# Changing a nanobody against a calcineurin-like phosphoesterase domain-containing protein

The target, a calcineurin-like phosphoesterase domain-containing protein: MNSFQHFDINVVGRDFAVGDIHGHFARLLGVLDEIGFDKVIDRLFCTGNLIDRGPQSHLSVEWLDQPWFFSVQGSTEALAIEYVEGQRLDYQKYVANGASWFLELSDEKQLHFAKRFFRMPLALEVDTAEGLIGIVHACCPLPTWDLMSAVAREELPGLLQLRKSCLWSHMRLRSGDTSGIPDLRALIVGHTLVRQPEVLGNVFHIDTGGWQADGSGYFTILELATLYMHERK

The starting nanobody, numbered sequentially along its chain: QVQLVESGGGLVQPGGSLRLSCAASRSLSDDDDVGWYRQAPGKERESVASHYAFDTIYYADSVKGRFTISRDNAKNTVYLQMNSLKPEDTAVYYCTTDEDYGFEDSWGQGTQVTVSS

This is the structural model for those sequences.
Amino acid sequence: MNSFQHFDINVVGRDFAVGDIHGHFARLLGVLDEIGFDKVIDRLFCTGNLIDRGPQSHLSVEWLDQPWFFSVQGSTEALAIEYVEGQRLDYQKYVANGASWFLELSDEKQLHFAKRFFRMPLALEVDTAEGLIGIVHACCPLPTWDLMSAVAREELPGLLQLRKSCLWSHMRLRSGDTSGIPDLRALIVGHTLVRQPEVLGNVFHIDTGGWQADGSGYFTILELATLYMHERK
Amino acid sequence: QVQLVESGGGLVQPGGSLRLSCAASRSLSDDDDVGWYRQAPGKERESVASHYAFDTIYYADSVKGRFTISRDNAKNTVYLQMNSLKPEDTAVYYCTTDEDYGFEDSWGQGTQVTVSS
Repeated sequence: MNSFQHFDINVVGRDFAVGDIHGHFARLLGVLDEIGFDKVIDRLFCTGNLIDRGPQSHLSVEWLDQPWFFSVQGSTEALAIEYVEGQRLDYQKYVANGASWFLELSDEKQLHFAKRFFRMPLALEVDTAEGLIGIVHACCPLPTWDLMSAVAREELPGLLQLRKSCLWSHMRLRSGDTSGIPDLRALIVGHTLVRQPEVLGNVFHIDTGGWQADGSGYFTILELATLYMHERK
Repeated sequence: QVQLVESGGGLVQPGGSLRLSCAASRSLSDDDDVGWYRQAPGKERESVASHYAFDTIYYADSVKGRFTISRDNAKNTVYLQMNSLKPEDTAVYYCTTDEDYGFEDSWGQGTQVTVSS
């Protein structure tokens, strides 16, 4: 089942989360070096949006193939899949949001990327010594993680509705909803750009714009076991 | 280009009730997120109520138990029932909904609610 993925506790190293990357993989590597990330024993979990905008979007699949890097599907990966499947898109908005790198690829290369993005889960969870962590791109629309995971595994109906919320919804952040997800220690999301991390209940919004071309944003790296956030360095 | 038009505001005495409506220019479905916000003079806009997918509903603590969000998708309309109104509820009330693909949310023009004796 591709929509939901479970990760066991990392007994040899540390686990971290990062927000939207948008093709700025070299900058992210610099941040990982600063925090002493060890590619042999540590794991990095991304909230999605590996592609578009940034100059290194073509490296996305190479990163997904690394044994230390994992990501949920983001809105930009979903748009690339929909484009290849012939879905009707607002082409001008797609280009304006930085998809020209993808649109200029050959059909064969577009299909290569879209097939890999299709295998990305909609949601993932990670066991830690301090509790269960959930990760989705944008928003969990359900009151509990058990319900969310049951819909994602198609044990309950509503996968298409869940997919829309996980990929696109801004409503929890914009409403200031502090209700949280009671059967998780934390839920970690990206998608909506924030000036600094926003924590509402146990939902951590960590897309602090490390991908902004003018350098005004930064990558927030969150350690899963402690919920410590490595910010601007 | 979704247009949202709020209505139903007005002047009401403390303890009174009002029902706000928000008409959308396109079809709303159960998987669209909708919400009500308010902005009092000299203050930042704040969330009042949200209706997420799967009928998940959030209320701000200041209105919980007094306000009810609902929707009628057949009429493309979102409602806010406001009971036991207080002077502190005086504000311009806005509705919002997400767009397809989520590039931008849509906001209405607002409707004034004034609670005073």

All structures and binding effects here were computed, not measured, and could be mistaken.

## Tyrosine 58 to histidine, phenylalanine 103 to tryptophan

For this mutant, the interface was predicted to bind better than the starting nanobody's. In CDR2, His58 lay against the target's Asp177, as tyrosine had. In CDR3, the larger Trp103 ring kept phenylalanine's contacts with the target's Leu79, Lys93 and Asn97 and added Tyr94. Elsewhere, the binder's Glu104 gained a salt bridge to target Lys93, while framework hydrogen bonds to target Ser175 disappeared. We carried both changes forward as the best design so far.

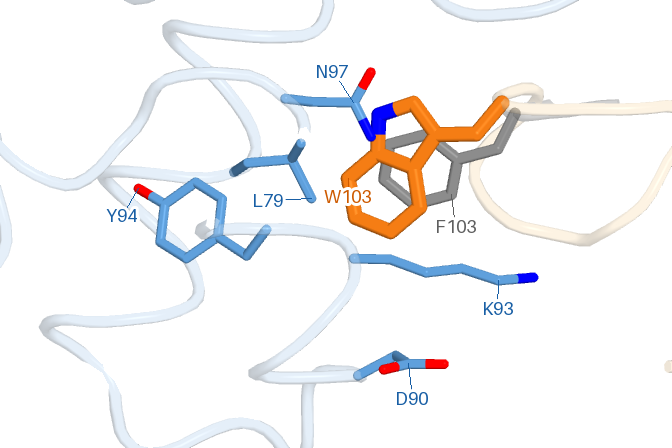
Phenylalanine 103 (gray) to tryptophan (orange), with target Leu79, Lys93, Tyr94 and Asn97 (blue). Only one of the repeated predictions is pictured each time, with dashes for its possible hydrogen bonds; only those that persist from model to model count as bonds in the text.

## Aspartate 33 to tyrosine, histidine 58 to serine

Here, predicted binding went down sharply. Asp33, in CDR1, had hydrogen-bonded to the target's Ser169 and touched Met171, while His58 had rested on target Asp177. The mutant could not be placed reliably, so we had no new contacts to explain the loss.

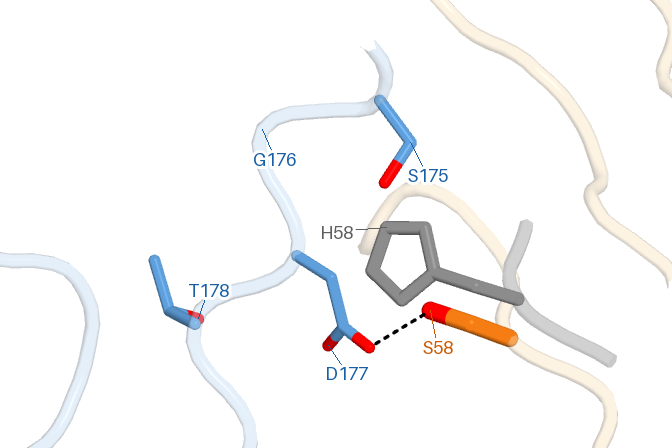
Histidine 58 to serine, near target Ser175 and Asp177.

## Tryptophan 103 to leucine

This change seemed to hurt modelled binding badly. Leucine touched only the target's Trp168, giving up Leu79, Lys93, Tyr94 and Asn97. Being hydrophobic was apparently not enough: the site probably needed a broad, flat ring to span those residues.

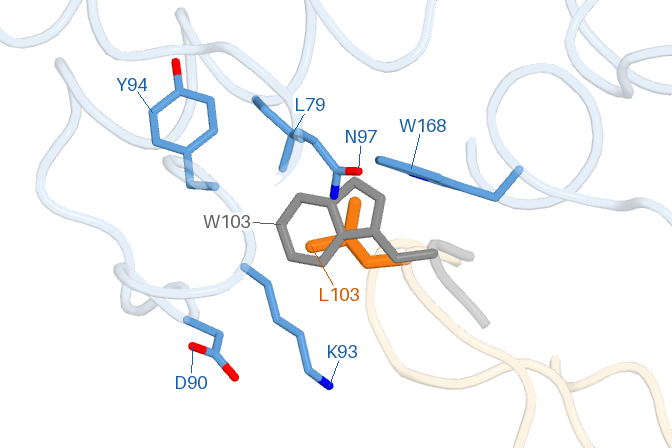
Tryptophan 103 to leucine, with target Leu79, Lys93, Tyr94 and Trp168.

## Aspartate 31 to threonine, valine 34 to leucine

With these CDR1 changes, the modelled complex seemed about as tightly bound as the best design so far. Thr31 still touched the target's Gln161 and traded aspartate's salt bridge with Lys164 for a backbone hydrogen bond. Leu34, like valine, only grazed target Met171. That salt bridge looked dispensable, but we kept neither change.

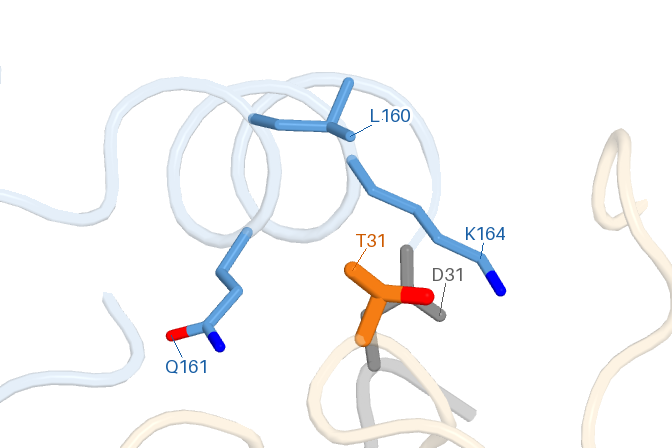
Aspartate 31 to threonine, beside target Gln161 and Lys164.

## Isoleucine 57 to threonine, tyrosine 101 to arginine

In silico, this pair raised affinity for the target. Position 57, in CDR2, made no lasting contact either way. In CDR3, Arg101 lost tyrosine's contact with target Leu89, but kept Leu79, Trp168 and the hydrogen bond to the Arg88 backbone. It also turned a hydrogen bond with target Glu82 into a salt bridge, plausibly because its long chain could cover nonpolar surface while delivering a charge. The binder's Asp100 gained a bridge to target Lys93 as well. With both changes, this became the best design so far.

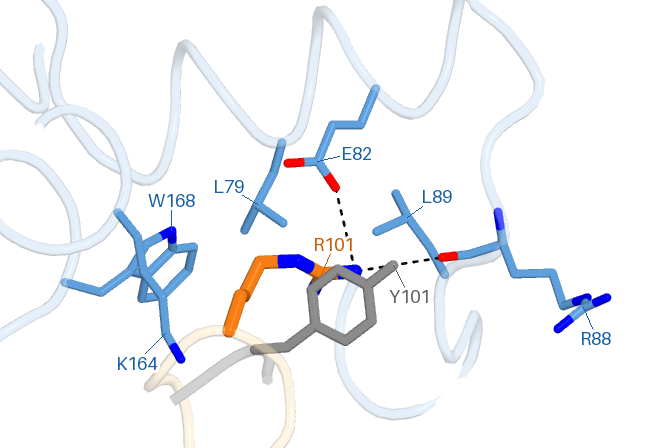
Tyrosine 101 to arginine, the old binder overlaid on the new pose, with target Leu79, Glu82 and Trp168.

## Aspartate 100 to leucine, glycine 102 to serine

The thing to know about this CDR3 pair was that it weakened the predicted interaction. Leu100 settled against the target's Lys164, Trp168 and Ser169, but gave up the bridge to Lys93. Ser102 lacked even glycine's faint contacts, and the binder's Asp32 lost its bridge to target Lys164. The new packing may not have repaid the lost charge pairs.

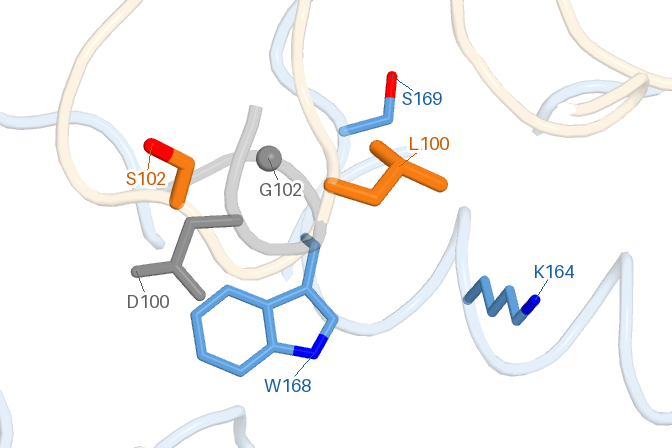
Aspartate 100 to leucine and glycine 102 to serine, the old binder overlaid on the new pose, with target Lys164, Trp168 and Ser169.

## Tyrosine 52 to phenylalanine, aspartate 100 to glutamate

For this mutant, the interface was expected to bind worse. In CDR2, Phe52 stayed on the target's Met171 and added Arg172, but had no hydroxyl to bond with Asp177. Glu100 kept its charge, yet lost the bridge to target Lys93 and merely brushed Lys164. Either loss could have been responsible.

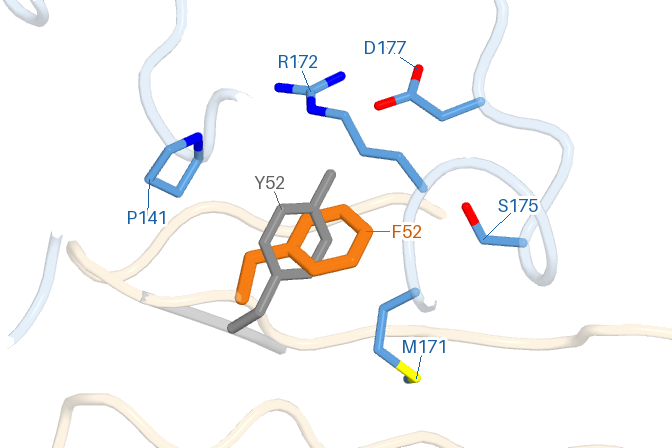
Tyrosine 52 to phenylalanine, with target Met171, Arg172 and Asp177.

## Tyrosine 52 to arginine, glycine 102 to leucine

Computed binding went down with this pair. Arg52 kept the target's Met171 and replaced the hydrogen bond to Asp177 with a salt bridge, but brought its positive charge near Arg172. Leu102 reached target Leu79, Lys93 and Asn97, while the binder's Trp103 lost Leu79 and Trp168. Repulsion, crowding of the tryptophan, or both may have outweighed the gains.

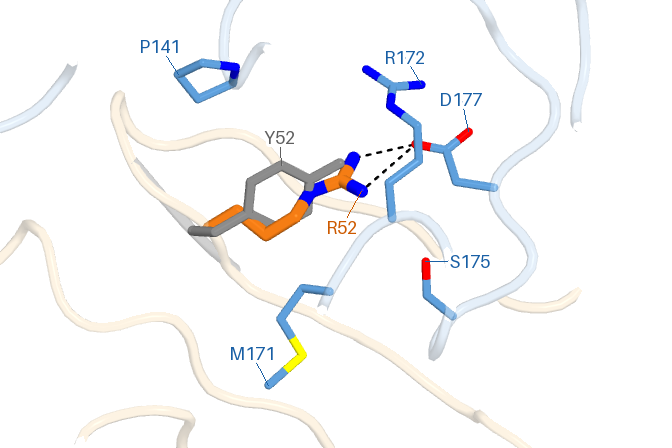
Tyrosine 52 to arginine, with target Met171, Arg172 and Asp177.

## Histidine 58 to arginine, glycine 102 to asparagine

These changes seemed to hurt predicted binding severely. Where histidine had simply touched the target's Asp177, Arg58 formed a salt bridge and also hydrogen-bonded to Ser179. But it too approached target Arg172, suggesting repulsion. Asn102 only skimmed target Trp168, and the binder's Asp100 lost its bridge to Lys93, so we could not single out the arginine.

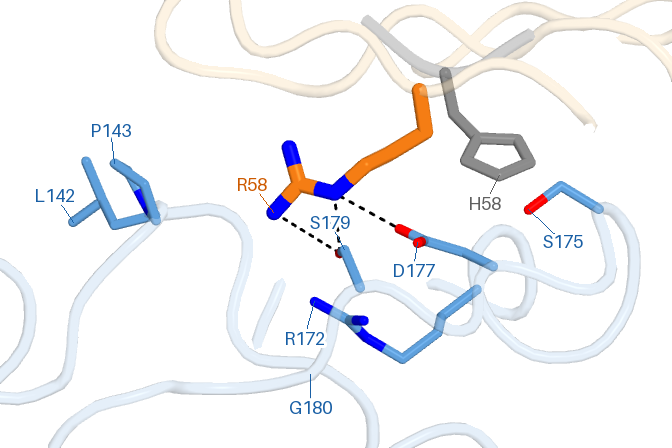
Histidine 58 to arginine, with target Arg172, Asp177 and Ser179.

## Phenylalanine 54 to leucine, tryptophan 103 to arginine

With this pair, the modelled complex seemed far more loosely bound. In CDR2, Leu54 held on to the target's Leu142, Gly158, Gln161 and Leu162 but lost Pro141. Arg103 kept only Lys93 from tryptophan's patch, placing like charges together. The binder's Asp100 and Glu104 both lost their bridges to that lysine, suggesting that the arginine had disturbed its neighbours too.

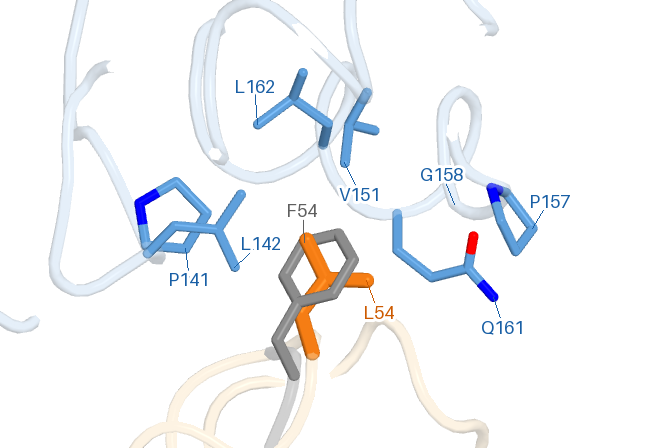
Phenylalanine 54 to leucine, with target Pro141, Leu142, Gln161 and Leu162.

## Phenylalanine 54 to methionine, arginine 101 to asparagine

In silico, these changes lowered affinity. Met54 reached the target's Val151 but, like leucine, missed Pro141. The short, neutral Asn101 kept only target Trp168, losing Leu79, the Glu82 salt bridge and the Arg88 backbone bond. Both positions may have contributed.

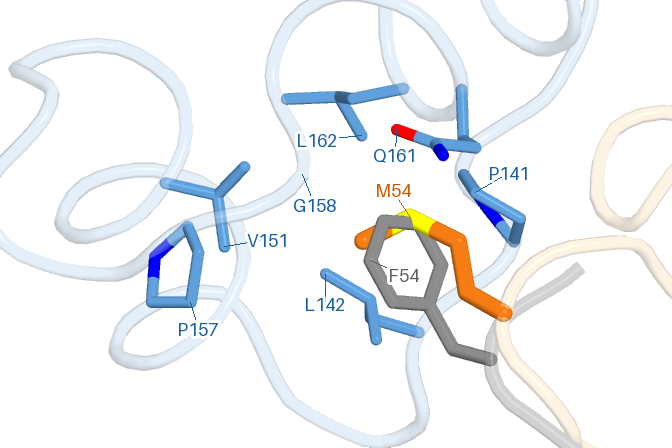
Phenylalanine 54 to methionine, with target Pro141, Leu142, Val151 and Leu162.

## Aspartate 32 to tryptophan, alanine 53 to phenylalanine

The main point about this pair was that it greatly weakened the predicted interaction. Asp32, in CDR1, had formed a salt bridge with the target's Lys164. Ala53, in CDR2, had lightly touched target Pro141, Gln161 and Ser165. No trustworthy pose emerged, so crowding by the two large rings remained a guess.

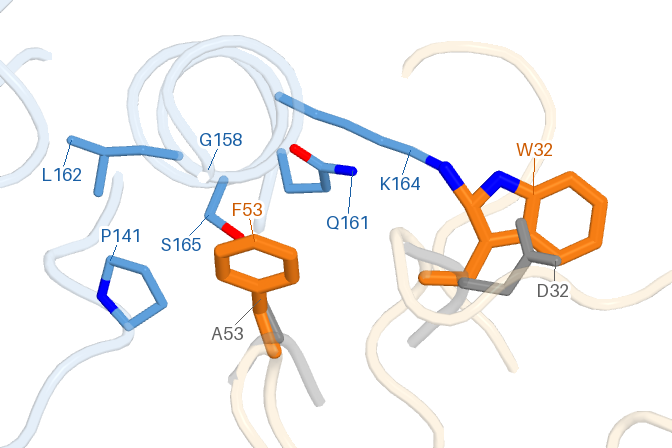
Alanine 53 to phenylalanine and aspartate 32 to tryptophan, with target Pro141, Gln161, Lys164 and Ser165.

## Aspartate 105 to glutamate

For this CDR3 mutant, the interface was predicted to bind better. Both acids formed a salt bridge with the target's Arg174, so the contacts did not explain the gain, though glutamate's extra carbon may have eased the geometry. We kept it in the best design so far.

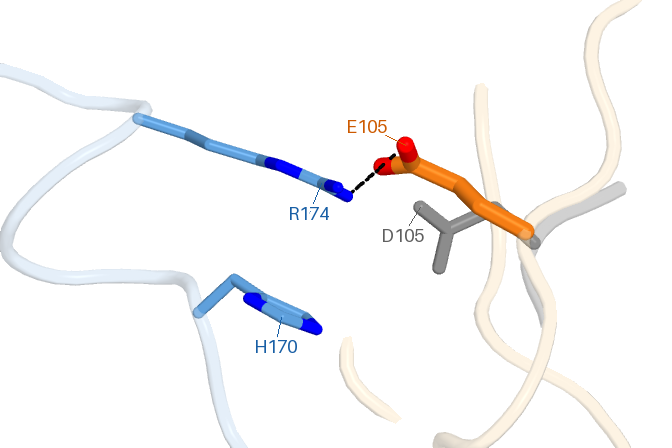
Aspartate 105 to glutamate, with target His170 and Arg174.

## Glutamate 105 to proline

Predicted binding went down steeply here. Proline touched the target's Arg174 but could not pair with its charge. The binder's Asp98 switched its salt bridge from target Lys164 to Arg174, evidently without making up the loss. Proline's rigid backbone may also have strained the loop.

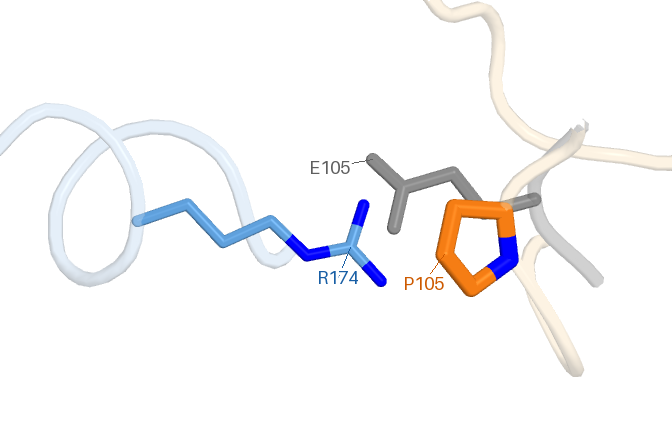
Glutamate 105 to proline, beside target Arg174.

## What this target wanted

The best design overall carried Thr57, His58, Arg101, Trp103 and Glu105. It had a confidently modelled interface and was predicted to bind far better than the starting nanobody.

Its sequence: QVQLVESGGGLVQPGGSLRLSCAASRSLSDDDDVGWYRQAPGKERESVASHYAFDTTHYADSVKGRFTISRDNAKNTVYLQMNSLKPEDTAVYYCTTDEDRGWEESWGQGTQVTVSS

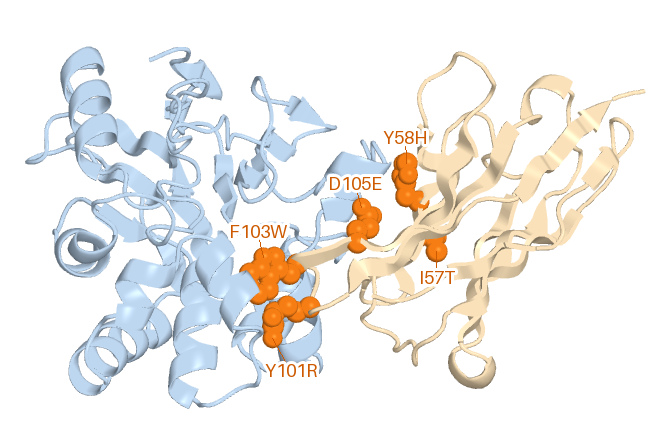
The whole final complex, with the target pale blue, the binder pale orange and the changed side chains as orange spheres.

In CDR3, the predictions favored a large aromatic at 103, spanning the target's Leu79, Lys93 and Tyr94, and glutamate at 105, facing Arg174. Those two preferences were tested by single changes, while the rest came from pairs and contacts. They pointed to a long, positive side chain at 101 for target Glu82, and to acids around the target's lysines: Asp32 and Asp98 for Lys164, Asp100 and Glu104 for Lys93.

In CDR2, the predictions favored Phe54 on the patch around target Pro141 and Leu162, with Tyr52 and His58 meeting Asp177. In CDR1, Asp33 supplied a hydrogen bond to target Ser169.

They argued against leucine or arginine at 103 and proline at 105. More tentatively, they disfavored arginine near the target's Arg172, large rings at 32, 33 and 53, and replacing Gly102.